User: The target is dihydroneopterin aldolase from Betaproteobacteria.

Target sequence: MSVRMIARGIAVEMYVGIRDFEYQTPQTVIVNVEAEAALAYRPRDIGECLDYTRMCDFVHAWKDRPHTELVETLLFDVVEFCFADARVTRVDVEILKPTVIAQADAVGVGMRVTRADYQQLRVNRSAT

Starting antibody Fv, numbered sequentially along each chain: VH: DVQLQESGPSLVKPSQTLSLTCSVTGDSISIDSWSWIRKFPGNRLEYMGYVLLNGSTVYNPSLKSRISITRDTSKNQYYLDLNSVTTEDTATYYCANNGLIYWGQGTLVTVSA VL: DIVLTQSPATLSVTPGNSVSLSCRASQSILMNLHWYQQKSHESPRLLIKYVKILLSGIPSRFRGRGRGTRFRLSINSVETEDFGMYFCQQMSRKNSTFGGGTKLEIK

Co-folded model of the target and the binder:
């Protein structure tokens, strides 16, 4: 038995990127995220499990962050935020910057991460 | 491993400029943003400011008229200058990356006549 | 400025017991709350970022929760190495502030 938290189209105005104009002007960033968790067959007191309101709060707080130079940092931040709940088994996330390229509605990056992938990533980052 | 180390005088007279250096080893300072933090007697921490990849700076508003953070990527160092110090500026000064994951060991600077 | 108020100022605990430390913000900071540990003669160490994300190498007995203006750091089954100062922090583009700290000490 599994459950998915789905939050799509979370928009935030934030300072992101390494181009000169990007340091001066905030940009819209769009987050699409799904987190999957294994749950028991019956409800139990989880209070905090897969709370899409907290996910939205996390992303909206990016408006107040210091300048984020690499968009890939945001991907990993979302992955880490979701996996902070030990029951989460898989995260799909994409970060989009609308209107950056005239020939596209949006461009961006994404990740699909299982808990096994995540555990390996943390080992690799600790080892360096 | 990334390592940071503060250096500079341990004693500064009032009205002078406090100048500190952070030496970074294990990675280039050009790929991150870098911060200064201080801890006053009594365990109060204050975030002082940081320098971005493009060399621009963001300062704590309470220090904005007195503080300067600069860097020299060829020496892999970044710097703190705090002008017109008073005894209230006595603190342990830390350098750190902007994510506050890597910290120097701190250097105590006493401001005294 | 956003004021972070930590309580209690000092918390005495016998190793093996669990504790909870409080941080309250003067206005909503959503999820922009981070926790640091500082032991005597050491630099601060980031434990938890963005309320609930444990840094690599931090024991799972540490847990964060909260949002908005009320946040807590829990330590399940305190170990002797956990004694020291704990600070909460918010960081924004314009400035950053730290809480006044909670001293965790042996009972």
């Amino acid at each position: 038995m599994s459950v998915r938290m789905i939050a799509r189209g979370i928009a935030v105005e934030m300072y992101v990127g390494i181009r000169d104009f990007e340091y001066q002007t905030p940009q819209t960033v769009i987050v699409n995220v799904e987190a999957e968790a294994a749950l028991a067959y019956r409800p139990r007191d989880i209070g905090e499990c897969l709370d899409y309101t907290r996910m939205c709060d996390f992303v909206h707080a990016w408006k107040d962050r210091p300048h984020t130079e690499l968009v890939e940092t945001l991907l990993f931040d979302v992955v880490e935020f979701c996996f902070a709940d030990a029951r989460v088994t898989r995260v799909d996330v994409e970060i989009l910057k609308p209107t950056v390229i005239a020939q596209a509605d949006a461009v961006g990056v994404g990740m699909r991460v299982t808990r096994a992938d995540y555990q390996q990533l943390r080992v690799n980052r600790s080892a360096t | 491993d990334v390592q940071l180390q503060e250096s500079g005088p341990s004693l500064v007279k009032p009205s002078q400029t406090l100048s500190l250096t952070c030496s970074v080893t294990g990675d280039s300072i050009s790929i991150d943003s870098w911060s200064w933090i201080r801890k006053f007697p009594g365990n109060r921490l204050e975030y002082m400011g940081y320098v971005l990849l493009n060399g621009s700076t963001v300062y704590n508003p309470s220090l904005k008229s007195r503080i300067s953070i600069t860097r020299d990527t060829s020496k892999n160092q970044y710097y703190l200058d705090l002008n017109s110090v008073t005894t209230e500026d006595t603190a342990t000064y830390y350098c750190a990356n902007n994510g506050l994951i890597y910290w120097g060991q701190g250097t105590l600077v006493t401001v005294s006549a | 400025d956003i004021v972070l108020t930590q309580s209690p100022a000092t918390l005495s605990v016998t190793p093996g017991n669990s504790v909870s430390l409080s941080c309250r913000a003067s206005q909503s900071i959503l999820m922009n709350l981070h926790w640091y540990q500082q032991k005597s003669h050491e630099s601060p160490r980031l434990l938890i970022k963005y309320v609930k994300i444990l840094l690599s190498g931090i024991p799972s007995r540490f847990r964060g929760r909260g949002r908005g203006t009320r946040f807590r750091l829990s330590i399940n089954s305190v170990e002797t190495e956990d004694f020291g100062m704990y600070f909460c922090q918010q960081m924004s583009r314009k400035n950053s502030t730290f809480g006044g700290g909670t001293k965790l000490e042996i009972k």

Reply: Every structure here, and every gain, loss or lack of change, is computed rather than measured.

User: How does the VH Y50Q substitution alter the predicted interaction with the target?

Reply: It is greatly diminished, so the starting sequence remains the working design. VH Tyr50, in CDR-H2, only grazes target Pro66 and His67, yet with glutamine no reliable placement of the antibody emerges. Such light contact doesn't explain the loss; the ring may support the antibody's own loops.

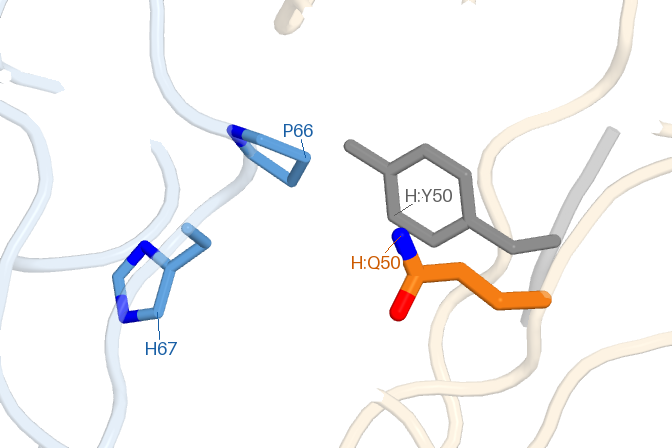
VH Y50Q beside target Pro66 and His67, with the old side chain gray, the new one orange and target residues blue. Dashes in these pictures mark polar contacts in a single prediction; the text goes by what most predictions agree on, which may be fewer bonds.

User: Verdict on VH L52N?

Reply: Predicted beneficial, and it joins the working design. Leucine and asparagine both rest against target Tyr23. Elsewhere, VL Arg67 gains contact with target Arg54, while hydrogen bonds disappear from VH Ser33 and Leu53 to target Glu69, and from VL Asn32 to target Ala61. These shifts don't clearly account for the gain.

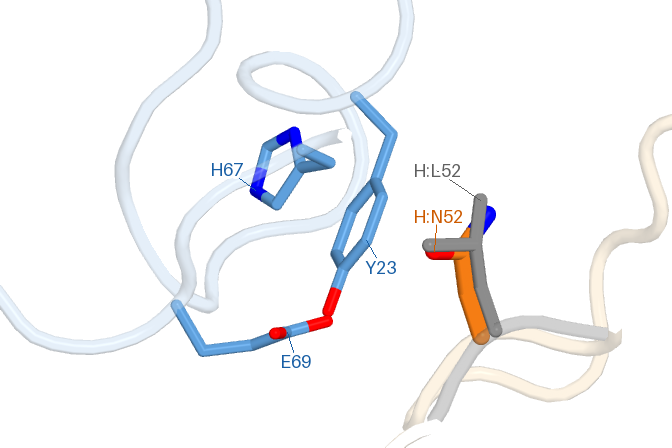
VH L52N with target Tyr23, His67 and Glu69.

User: Does predicted binding get worse or better with VL R93G?

Reply: Much worse, most likely, so arginine stays. In CDR-L3, VL Arg93 lies against target Tyr15 and Pro66, hydrogen-bonds to the backbone of target Tyr23, and pairs backbone to backbone with target Asp64. The glycine variant has no dependable docked structure. Removing the side chain and loosening the loop may both contribute.

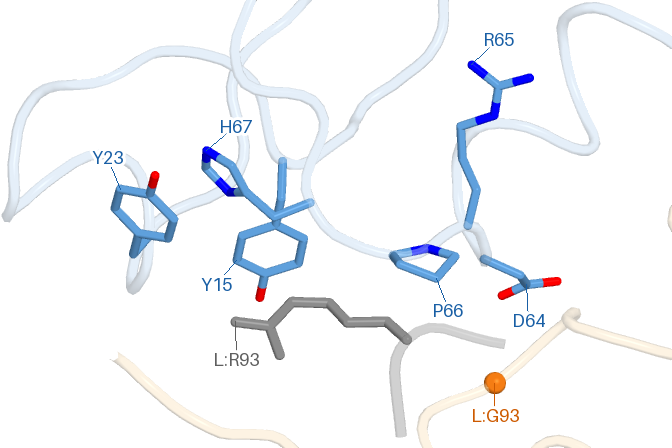
VL R93G, overlaid on the earlier design's pose, with target Tyr15, Tyr23 and Asp64 through His67.

User: If VL K52I goes in, is the modelled complex more or less stable?

Reply: More stable, and the substitution is kept. This CDR-L2 position touches target Phe81 and Ala84 both before and after. Those side chains are nonpolar, so isoleucine plausibly suits them better than lysine, whose charge is costly to shield from water.

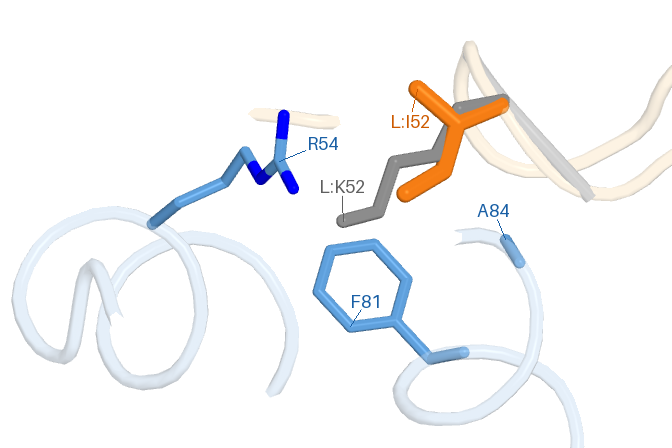
VL K52I with target Arg54, Phe81 and Ala84.

User: What does VL L55M do to the interaction?

Reply: It leaves the predicted interaction essentially unaltered, and leucine stays. VL Leu55 skims target Arg122, whereas methionine hydrogen-bonds to it through its own backbone. VL Arg67 also gains a bond to the backbone of target Thr53. A main-chain bond needs no particular side chain, which may be why methionine offers no advantage.

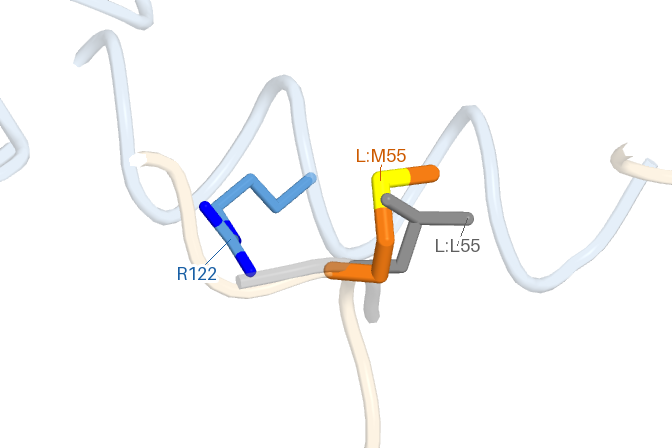
VL L55M beside target Arg122.

User: And the verdict on VH L53I?

Reply: Neutral in the prediction, so it is not adopted. Either isomer leans on target Glu69, and the variant adds a hydrogen bond from VH Asn54 to target Asp20. Moving a branch within a nonpolar side chain probably matters little beside a glutamate.

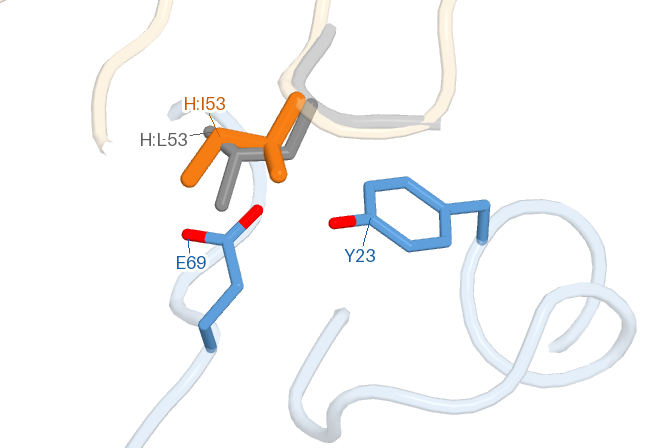
VH L53I with target Tyr23 and Glu69.

User: Is binding expected to be worse or better with VL Y50I?

Reply: Worse, most likely, and tyrosine is retained. VL Tyr50, in CDR-L2, sits against target Phe58 and Arg65 and hydrogen-bonds to the latter. Isoleucine touches target Phe58 and Phe81 but loses Arg65. The ring and the hydroxyl vanish together, so this round alone can't say which matters.

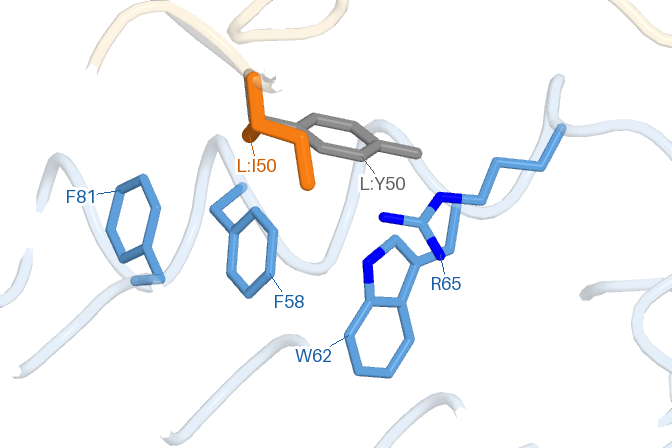
VL Y50I with target Phe58, Trp62, Arg65 and Phe81.

User: With VL S56W, would the complex be more or less stable?

Reply: About equally stable, as computed, so serine stays. VL Ser56 only brushes target Arg122 and Ser126. Tryptophan spreads across both and target Val123, and hydrogen-bonds to Ser126. This stretch is near the target's C-terminus and may be too exposed or mobile to reward extra contact.

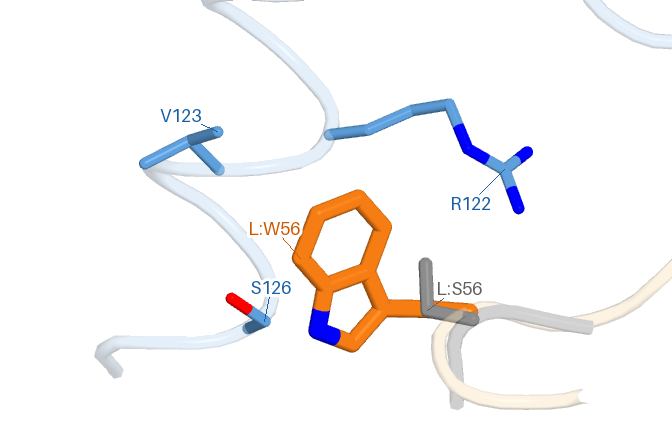
VL S56W with target Arg122, Val123 and Ser126.

User: How does VL R93P alter the interaction?

Reply: The predicted interaction is sharply diminished, and arginine remains. Proline touches target Asp64 but loses the backbone hydrogen bond to it, along with the contacts to target Tyr15 and Pro66. A new salt bridge from VL Lys49 to target Asp77 and contact between VL Tyr50 and target Trp62 don't compensate. Proline has no backbone NH and, like glycine, lacks arginine's reach, suggesting that this position needs a long side chain on an ordinary backbone.

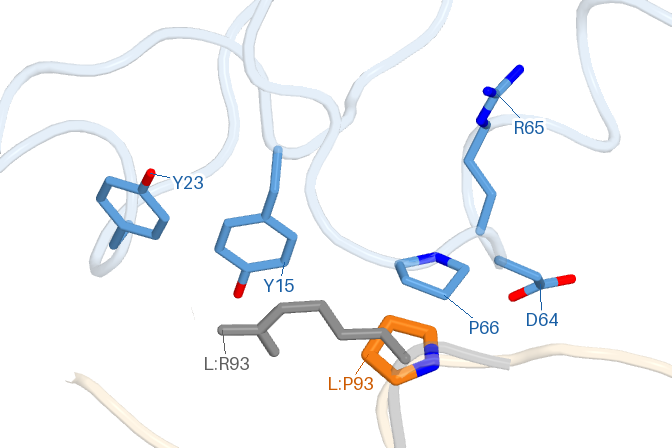
VL R93P with target Tyr15, Tyr23, Asp64, Arg65 and Pro66.

User: Verdict on VH N98L together with VL I53V?

Reply: Predicted beneficial, and both enter the working design. In CDR-H3, VH Asn98 hardly reaches target Pro66, whereas leucine settles against it, a natural partner for the nonpolar ring. The smaller VL Val53 keeps isoleucine's contacts with target Glu80 and Phe81, and VL Arg67 gains a hydrogen bond to the backbone of target Thr53. Neither substitution is tried alone, so the credit belongs to the pair.

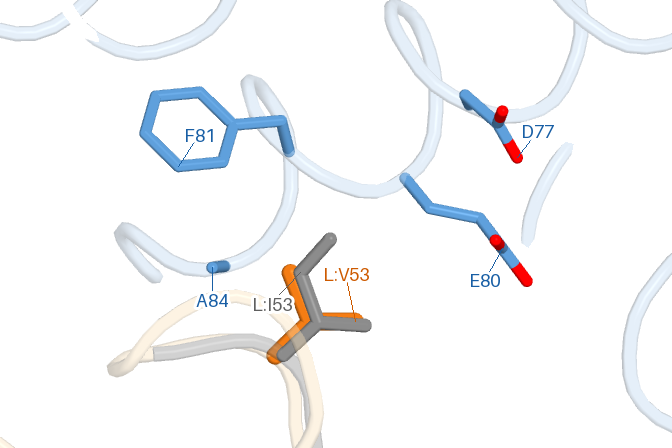
VL I53V with target Asp77, Glu80, Phe81 and Ala84.

User: Does VL L30V make predicted binding worse or better?

Reply: Worse, most likely, so leucine is kept. VL Leu30, in CDR-L1, spans Asp57, His60 and Ala61 on a target helix. Valine no longer reaches His60, and VL Arg67 loses both its contact and its hydrogen bond with target Thr53. The shorter side chain seems to cover the helix less well.

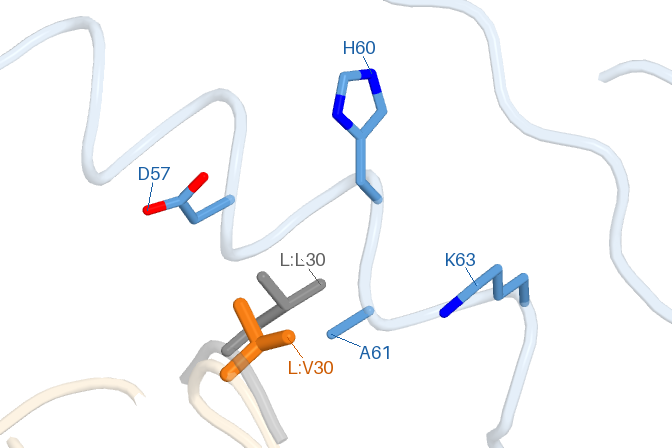
VL L30V with target Asp57, His60, Ala61 and Lys63.

User: If VH L53I goes into the current working design, is the complex more or less stable?

Reply: About equally stable in the model, and again it is left out. Isoleucine meets target Glu69 just as leucine does, this time with no new bond elsewhere. The position appears indifferent to the swap in either background.

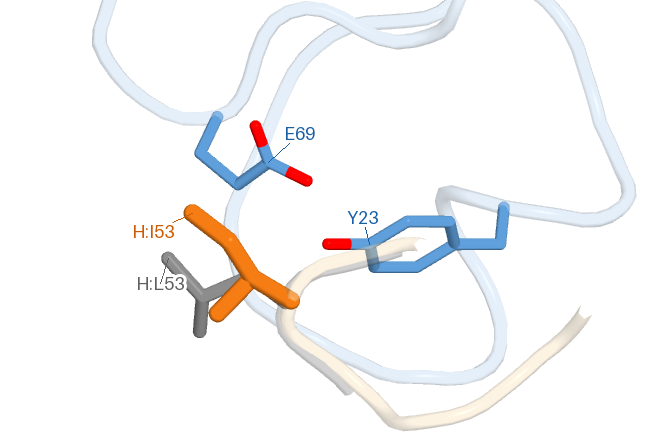
VH L53I in the updated design, with target Tyr23 and Glu69.

User: How do VH N52L and VH L53R together alter the interaction?

Reply: They leave the predicted interaction much as it is, and neither is carried forward. The restored VH Leu52 keeps target Tyr23 and adds target His67. VH Arg53 still touches target Glu69 and adds a salt bridge and a backbone hydrogen bond to it, while VL Ser56 loses its bond to target Ser126. Since asparagine was favored earlier at VH 52, a gain from arginine could be masking a loss from leucine, but the pair doesn't establish that.

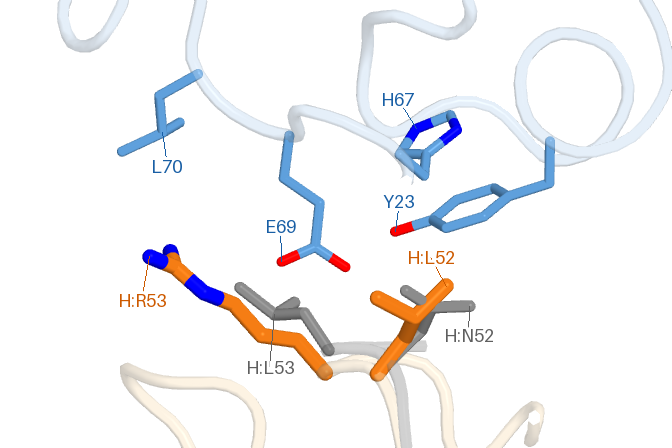
VH N52L and L53R with target Tyr23, His67, Glu69 and Leu70.

User: Verdict on VL L55E plus VL S56K?

Reply: Computed to be neutral, so the working design stands. VL Glu55 loses leucine's backbone hydrogen bond to target Arg122 and only grazes that residue, forming no salt bridge. VL Lys56 trades serine's bond to target Ser126 for one to the backbone of target Arg122, and lies along both. As in earlier rounds, this region appears to tolerate varied chemistry.

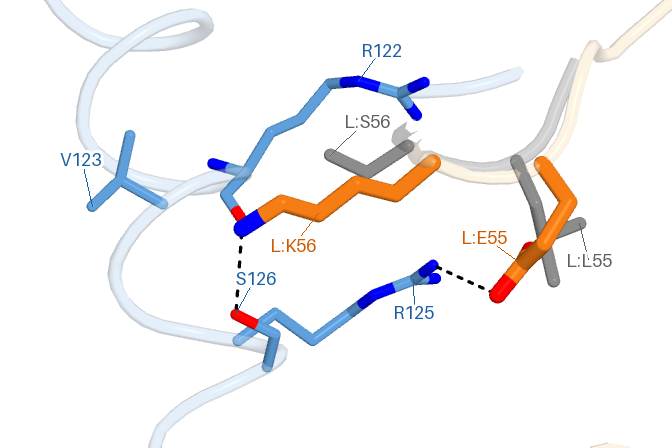
VL L55E and S56K with target Arg122, Val123, Arg125 and Ser126.

User: Is predicted binding worse or better with VL Y50F?

Reply: Most likely neither, and tyrosine stays. Phenylalanine keeps the contacts with target Phe58 and Phe81 but gives up the hydrogen bond to target Arg65. Since isoleucine fares worse here, the aromatic ring seems to be what counts, with the hydroxyl dispensable.

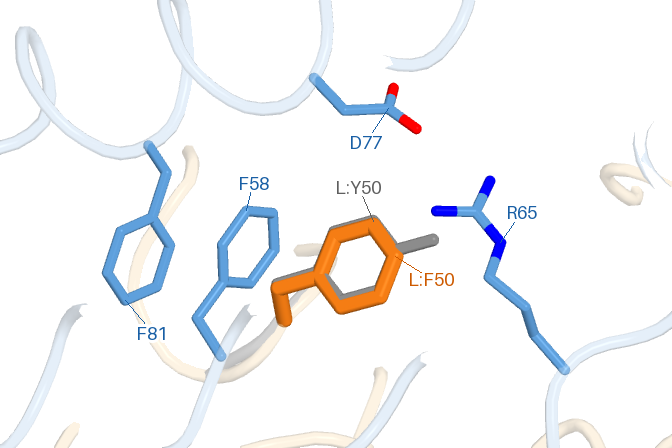
VL Y50F with target Phe58, Arg65, Asp77 and Phe81.

User: Which design comes out best overall?

Reply: The one carrying VH L52N, VH N98L, VL K52I and VL I53V. It is predicted to be far better than the start, with a confidently modelled interface.

Final sequence: VH: DVQLQESGPSLVKPSQTLSLTCSVTGDSISIDSWSWIRKFPGNRLEYMGYVNLNGSTVYNPSLKSRISITRDTSKNQYYLDLNSVTTEDTATYYCANLGLIYWGQGTLVTVSA VL: DIVLTQSPATLSVTPGNSVSLSCRASQSILMNLHWYQQKSHESPRLLIKYVIVLLSGIPSRFRGRGRGTRFRLSINSVETEDFGMYFCQQMSRKNSTFGGGTKLEIK

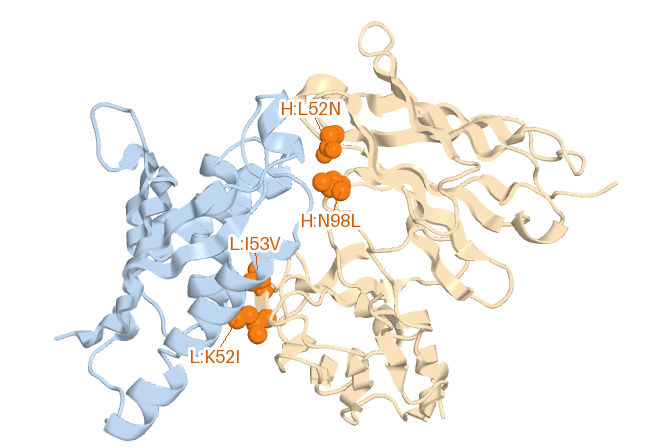
The whole final complex, with the target pale blue, the binder pale orange and side chains that differ from the start shown as orange spheres.

User: What does this target want from a binder?

Reply: The predictions favor nonpolar cover for the target's helical face: an aromatic ring at VL 50 against Phe58 and Phe81, isoleucine over lysine at VL 52 against Phe81 and Ala84, and leucine's length at VL 30 to reach His60. Nearby, VL Lys49 forms a salt bridge with target Glu80, and VL Arg67 with target Asp51 and Asp57, though neither position is varied.

Around target Pro66, they favor VH Tyr50 and VL Arg93, which also reaches target Tyr15 and pairs with the backbone of target Asp64. VH Leu98 at that proline and VL Val53 at target Phe81 are supported only as a pair. Beside target Tyr23, asparagine is preferred at VH 52, for unclear reasons.

The substitutions to avoid are glycine or proline at VL 93, glutamine at VH 50, isoleucine at VL 50 and valine at VL 30. Changes tried at VH 53, VL 55 and VL 56 bring no clear predicted gain, even when they add contacts.